Q: What is the target, and where is the site?

A: It is a GCN5-related N-acetyltransferase from Paracoccaceae, possibly a single domain of it. The site is mostly helical, with alanines and leucines lying among acidic side chains.

Q: Here is the target sequence: MSLLDDPREDHLRQSWRDLVERRMPRFAVKRAWPVADANDLARILLDVAAQRPWANETRRPAGIDAPNAVLEDAIALGEAVLEGSADFVALNRVSLQMRGKLRQSA

The binder starts as this nanobody: EVQLVESGGGLVQPGGSLTLSCAASGSTSSIKFMAWYRQAPGKKRELVAGILSRGFTIYMDSVKGRFTISRDNAKNSVYLQMNSLRAEDTAVYYCAATARDGDDYKTYWGQGTLVTVSS

Here is the predicted structure of the unmutated complex.
């Protein structure tokens, strides 16, 4: 048997998974956000953090294979949302606009 | 630890402009997100505009096109240019910084600067 290998993800990816799969969905239900699914939450945060539409991935949650710098920014945004210091609806609108899915008046 | 100092608030007529400034000091290399918030009397504090350390900006809908957030990383400062001010923009404006502290994130707040829009 090889070295005592820890099959768990590194701490950054563990924090990301916990944030988008557990902590934010609970908050989303209480606040009646437009989305509550972990992949939708992850994609919104990643779009904003990467400043571009985040590509679909086969591994869950989205972003698990992201560069560390992108993931750190995405986590910081999610944490700010949970603290009430960032507006998730505003983040969602940015994501939709990047993807051409936002209808705008005027 | 991060300390934030706001300035630039004041009294202005509707349609006027103000620029708010926020200088950060202390452990500023850990800051990932800086933002301006506001709180009007009897209302909850709300995000007005935010900027990521890499420069991407977000705005609440009601200020888009009127307010511009910007940063100067050399001075660890963020600015909020507020144009076309309206009575509903009257509030105490707070600067906030969200910084990574080990495995956790902490948000630090300034003392606030009052903006009054009145004829």

How should I read the trials?

A: All structures and binding outcomes here are computed predictions, not measurements. Each trial is made from the running best and compared with it. Numbering is sequential along each chain, not by an antibody scheme.

Q: What does the first trial, p.Arg54Asn in CDR2, do?

A: It is predicted to diminish binding. Arg54 forms a salt bridge with target Asp73, which neutral asparagine cannot replace, and the variant has no reliable placement.

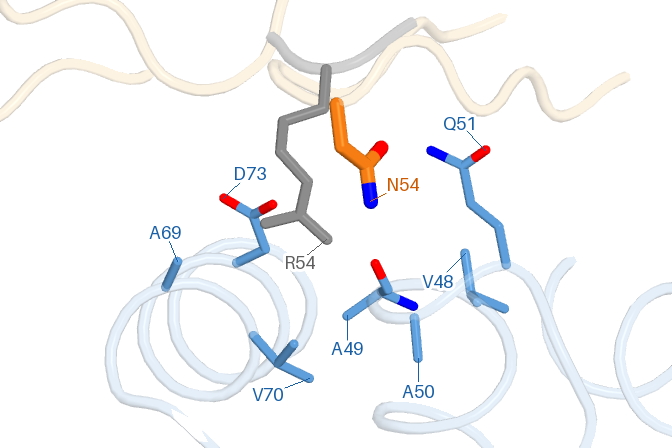
Swap p.Arg54Asn is overlaid on the earlier pose, with the old side chain gray, the new one orange and target residues, including Asp73, blue. Each close-up shows one of several predicted models, with close polar atoms joined by dashes; the description keeps to bonds found in a majority of the models.

Q: And p.Arg100Tyr, in CDR3?

A: The modelled interaction gets stronger, and the swap is kept. Arginine only grazes target Glu72, whereas tyrosine rests against both Glu72 and Leu12, probably offering a better nonpolar surface. Binder Lys32 and Phe33 gain packing, and binder Tyr37 moves its hydrogen bond from the backbone of target Ser85 to that of Ala80.

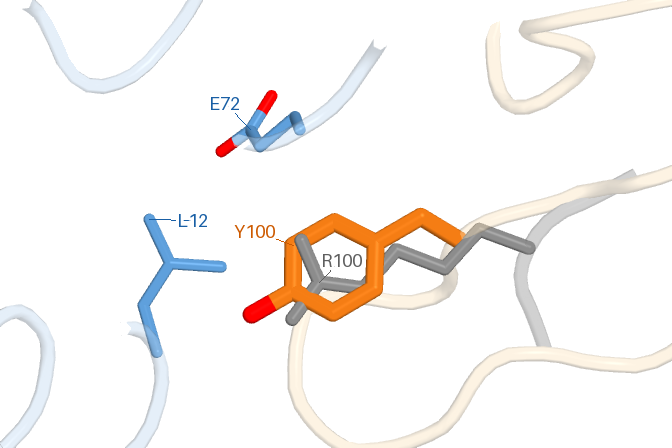
Swap p.Arg100Tyr is shown with target Leu12 and Glu72.

Q: What about p.Arg54Trp?

A: Predicted binding is greatly reduced. In the running best, Arg54 both pairs with target Asp73 and hydrogen-bonds to the backbone of target Ala49. With bulky, uncharged tryptophan, no dependable pose emerges.

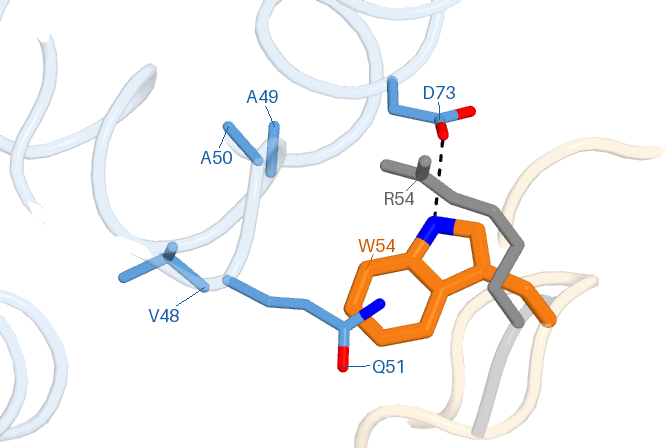
Swap p.Arg54Trp appears beside target Ala49 and Asp73.

Q: How does p.Tyr100Leu fare?

A: The predicted effect is strongly negative, and the binder's position becomes uncertain. Tyrosine's fit against target Leu12 and Glu72 apparently takes more than hydrophobicity.

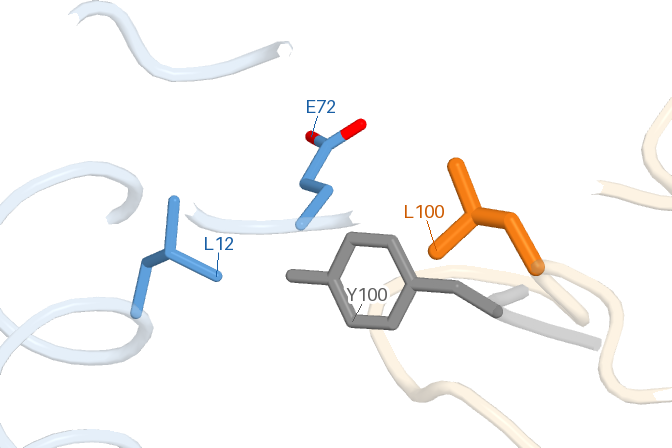
Swap p.Tyr100Leu is overlaid on the earlier pose near target Leu12 and Glu72.

Q: And p.Tyr100Asn?

A: The modelled interaction gets much weaker, with no trustworthy pose. A small polar amide probably cannot cover target Leu12 and Glu72 as the ring does.

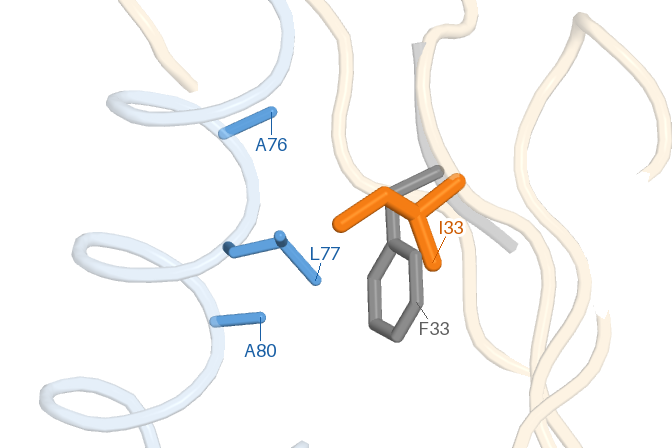
Swap p.Phe33Ile is shown with target Ala76, Leu77 and Ala80.

Q: Just before that asparagine trial comes p.Phe33Ile, in CDR1. What does it do?

A: It is predicted to diminish binding sharply. Phenylalanine lies against target Leu77 and Ala80, while isoleucine touches Ala76 and Leu77. Its branched shape may fit less well, but the contacts hardly explain so large a loss. Neither this swap nor the subsequent p.Tyr100Asn is kept.

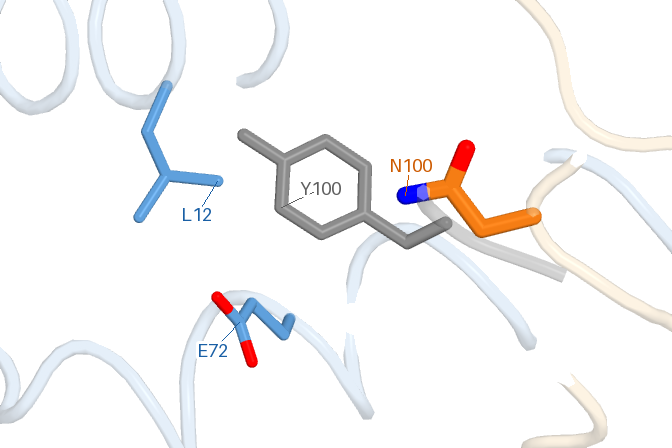
Swap p.Tyr100Asn is shown with target Leu12 and Glu72.

Q: What happens with p.Arg54Phe?

A: Predicted binding falls steeply, and the binder cannot be placed with confidence. Phenylalanine can reproduce neither the bridge to target Asp73 nor the hydrogen bond to target Ala49. Together with asparagine and tryptophan, it suggests that arginine's charge and reach matter here.

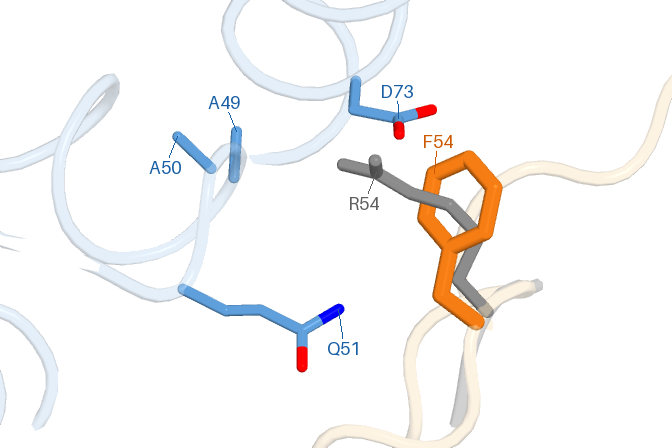
Swap p.Arg54Phe appears beside target Ala49 and Asp73.

Q: And p.Tyr105Phe, in CDR3?

A: It is predicted to boost binding greatly, and it joins the running best. Removing the hydroxyl costs a hydrogen bond to the backbone of target Glu72. The ring still covers target Glu72, Ile75 and Ala76, but trades Glu79 for Leu12. This patch seems to prefer a wholly nonpolar ring.

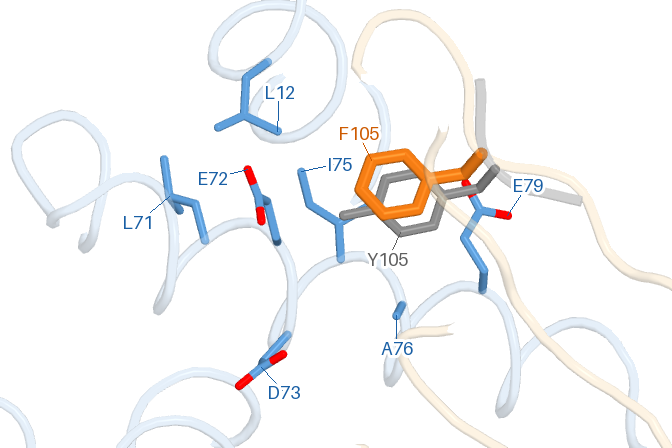
Swap p.Tyr105Phe is shown among target Leu12, Glu72, Ile75, Ala76 and Glu79.

Q: What does p.Phe56Thr do in CDR2?

A: Predicted binding is essentially unchanged, so Phe56 stays. The ring contacts target Val48, Gln51 and Val94. Threonine keeps only Gln51 but hydrogen-bonds to it, which may offset the lost packing.

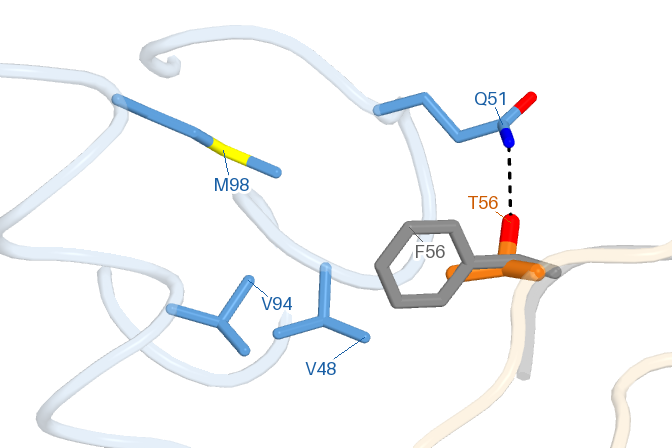
Swap p.Phe56Thr appears with target Val48, Gln51 and Val94.

Q: And p.Thr98Phe, in CDR3?

A: The predicted effect is about neutral, and the swap is not kept. Threonine touches target Ala76, and phenylalanine also reaches Glu79, Ala80 and Glu83. However, binder Phe105 loses target Ala76 and binder Thr107 loses target Glu83, so the ring may merely take over its neighbours' contacts.

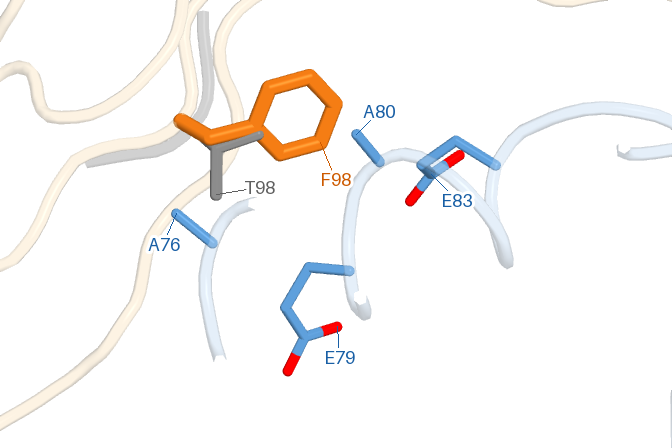
Swap p.Thr98Phe is shown with target Ala76, Glu79, Ala80 and Glu83.

Q: What about combining p.Phe33Ile, p.Leu52Asp, p.Tyr100Arg and p.Phe105Ile?

A: The modelled interaction gets far weaker. The binder adopts another pose: Ile33 and CDR2's Asp52 now meet target Val94, Arg100 pairs with target Asp73, and Ile105 sits on target Ala76 and Leu77. Three aromatic rings go at once, so no single swap can be blamed.

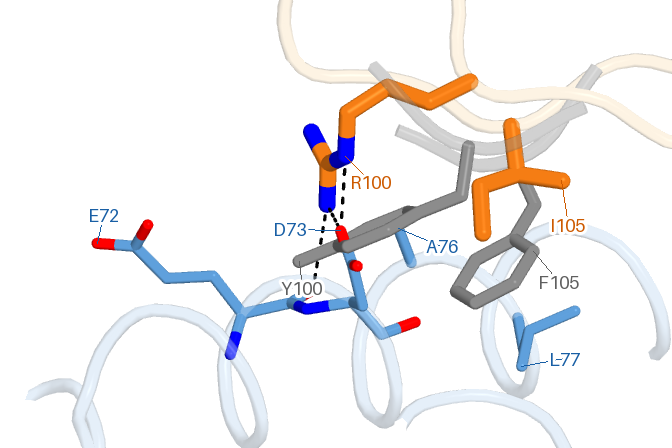
Swaps p.Phe105Ile and p.Tyr100Arg appear near target Glu72, Asp73, Ala76 and Leu77, with the old binder overlaid on the new pose.

Q: And p.Phe33Leu, p.Thr57Pro, p.Lys106Pro and p.Thr107Ser together?

A: Predicted binding is heavily reduced, leaving no reliable pose. Beforehand, Phe33 touches target Leu77 and Ala80, and Thr107 touches target Glu83. Binder Thr57 and Lys106 have no consistent target contact, but prolines there could distort the backbone.

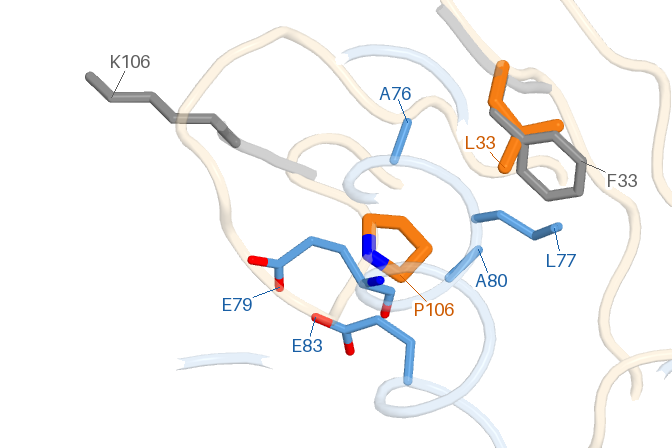
Swaps p.Phe33Leu and p.Lys106Pro are overlaid on the earlier pose near target Leu77, Ala80 and Glu83.

Q: How does p.Lys32Tyr, in CDR1, fare?

A: Its predicted effect is very negative. Lysine lies along target Glu72 and Ala76 and forms a salt bridge with Glu72. Tyrosine still touches and hydrogen-bonds to that glutamate, apparently a poor substitute for a charge pair.

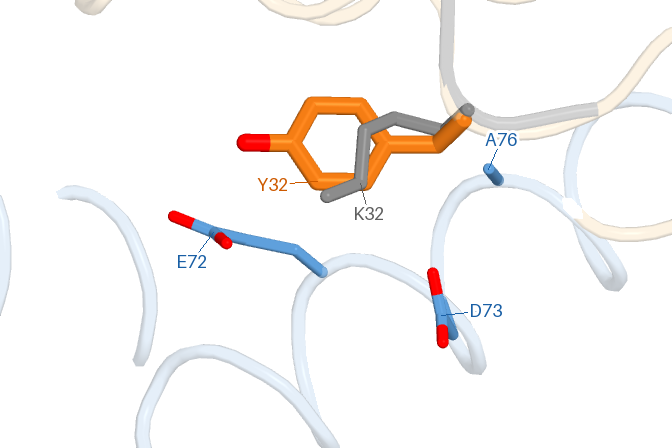
Swap p.Lys32Tyr is shown with target Glu72, Asp73 and Ala76.

Q: And p.Lys32Ser?

A: The modelled interaction again gets much weaker. Serine only brushes target Glu72, Asp73 and Ala76, and binder Tyr37 loses its hydrogen bond to target Ala80. Binder Ser53 gains one to target Asp73, seemingly too little compensation. Both swaps point to a long, positive side chain here.

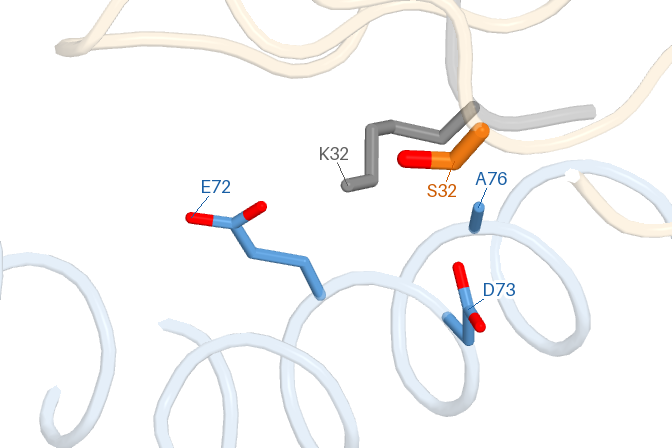
Swap p.Lys32Ser appears beside target Glu72, Asp73 and Ala76.

Q: What about combining p.Phe33Leu, p.Leu52Phe, p.Thr98Ile and p.Thr107Ser?

A: Predicted binding is improved, and all four are carried forward. Leu33 touches target Ala76 in place of Leu77 and Ala80. Meanwhile, Phe52 adds target Leu77 to its Asp73 contact, and Ile98 adds target Ala80 to its Ala76 contact. Ser107 hydrogen-bonds to target Glu83, where threonine simply packs. The neighbours seem to cover the surface that Phe33 vacates, although no swap's contribution is isolated.

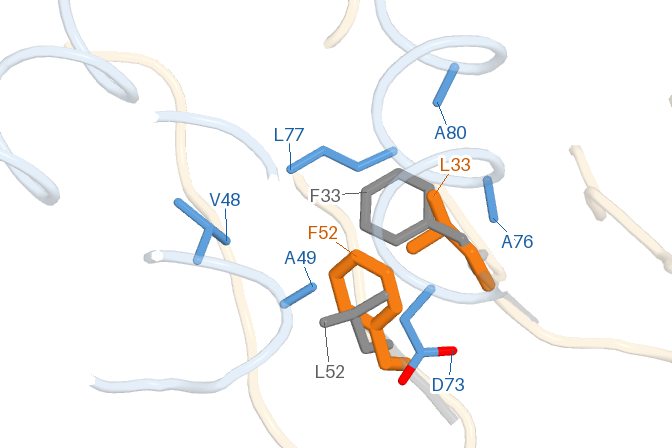
Swaps p.Leu52Phe and p.Phe33Leu are shown with target Asp73, Ala76, Leu77 and Ala80.

Q: And p.Arg54Asn, p.Ile58Val, p.Ile98Asp and p.Tyr100Glu together?

A: They are predicted to diminish binding severely, with no credible placement. Arg54's charge is removed, and the side chain facing target Leu91 from position 58 shrinks. Acids replace Ile98, on the target's alanines, and Tyr100, beside target Glu72. Repulsion from this acidic helix is a plausible contributor.

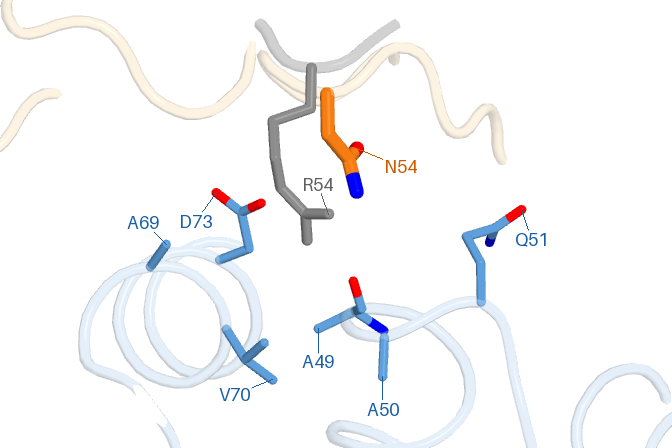
Swap p.Arg54Asn is overlaid on the earlier pose near target Ala49 and Asp73.

Q: What does p.Tyr100Phe do?

A: The modelled interaction stays about level, and Tyr100 remains. Both rings contact target Leu12 and Glu72. Given the results for arginine, leucine and asparagine, the ring appears to matter and the hydroxyl very little.

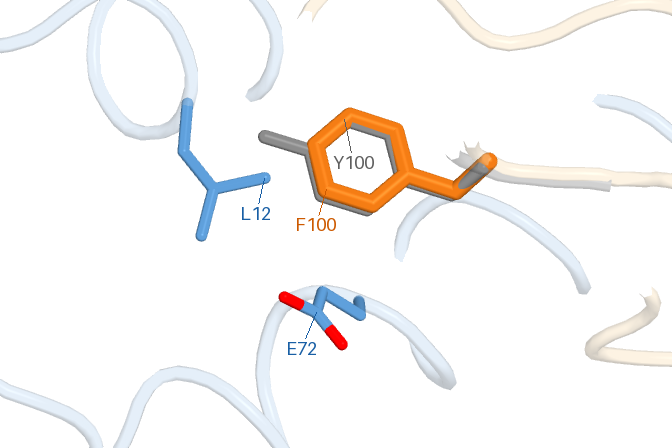
Swap p.Tyr100Phe appears with target Leu12 and Glu72.

Q: How about p.Leu33Phe, p.Arg54Asn, p.Tyr100Arg and p.Ser107Glu?

A: The predicted effect is strongly negative, and the pose is unresolved. The swaps at 54 and 100 install residues already disfavored individually. Glu107 might also repel target Glu83, serine's partner, and Phe33 adds bulk near target Ala76. Their effects cannot be separated.

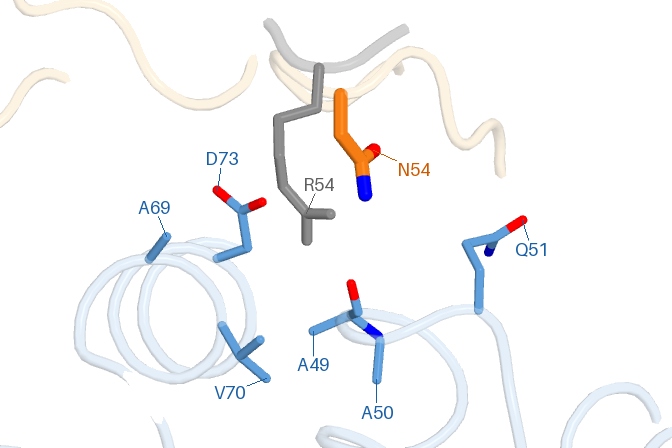
Swap p.Arg54Asn is laid onto the earlier pose beside target Ala49 and Asp73.

Q: And p.Leu33Asp, p.Phe52Pro, p.Tyr59Trp and p.Asp103Thr?

A: Predicted binding is greatly reduced. In a changed pose, Asp33 pairs with target Arg93 and Pro52 meets target Ala90, having left target Asp73, Ala76 and Leu77. Binder positions 59 and 103 lose their faint contacts with target Ala90 and His11. Lost hydrophobic packing may be responsible.

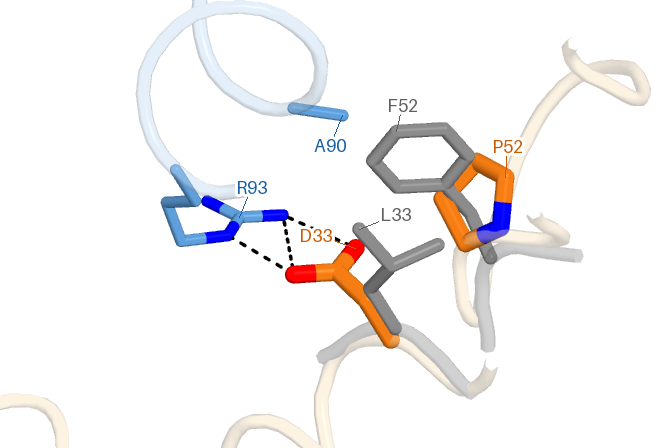
Swaps p.Leu33Asp and p.Phe52Pro appear near target Ala90 and Arg93, with the old binder overlaid on the new pose.

Q: Which design is best overall?

A: It is the one carrying p.Phe33Leu, p.Leu52Phe, p.Thr98Ile, p.Arg100Tyr, p.Tyr105Phe and p.Thr107Ser. Its predicted binding is much improved over the start, and its interface is modelled with confidence.

Its sequence is: EVQLVESGGGLVQPGGSLTLSCAASGSTSSIKLMAWYRQAPGKKRELVAGIFSRGFTIYMDSVKGRFTISRDNAKNSVYLQMNSLRAEDTAVYYCAAIAYDGDDFKSYWGQGTLVTVSS

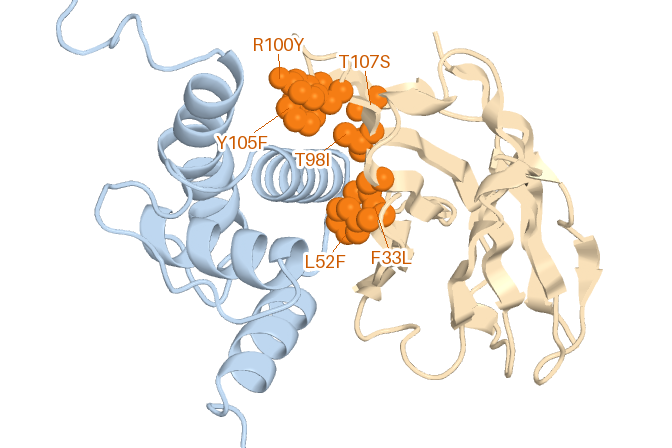
The final complex has the target in pale blue, the binder in pale orange and the changed side chains as orange spheres.

Q: So what does this target want from a binder?

A: The predictions favor long, positive side chains at binder positions 32 and 54, paired with target Glu72 and Asp73. They favor aromatic rings near target Leu12: tyrosine or phenylalanine at 100, and phenylalanine at 105. As a group, hydrophobic Leu33, Phe52 and Ile98 suit target Ala76, Leu77 and Ala80, alongside Ser107 bonding to target Glu83. Binder position 56 tolerates threonine. The predictions argue against removing either positive charge or either CDR3 ring and, less certainly because those swaps come in groups, against adding acids or prolines in the binding loops.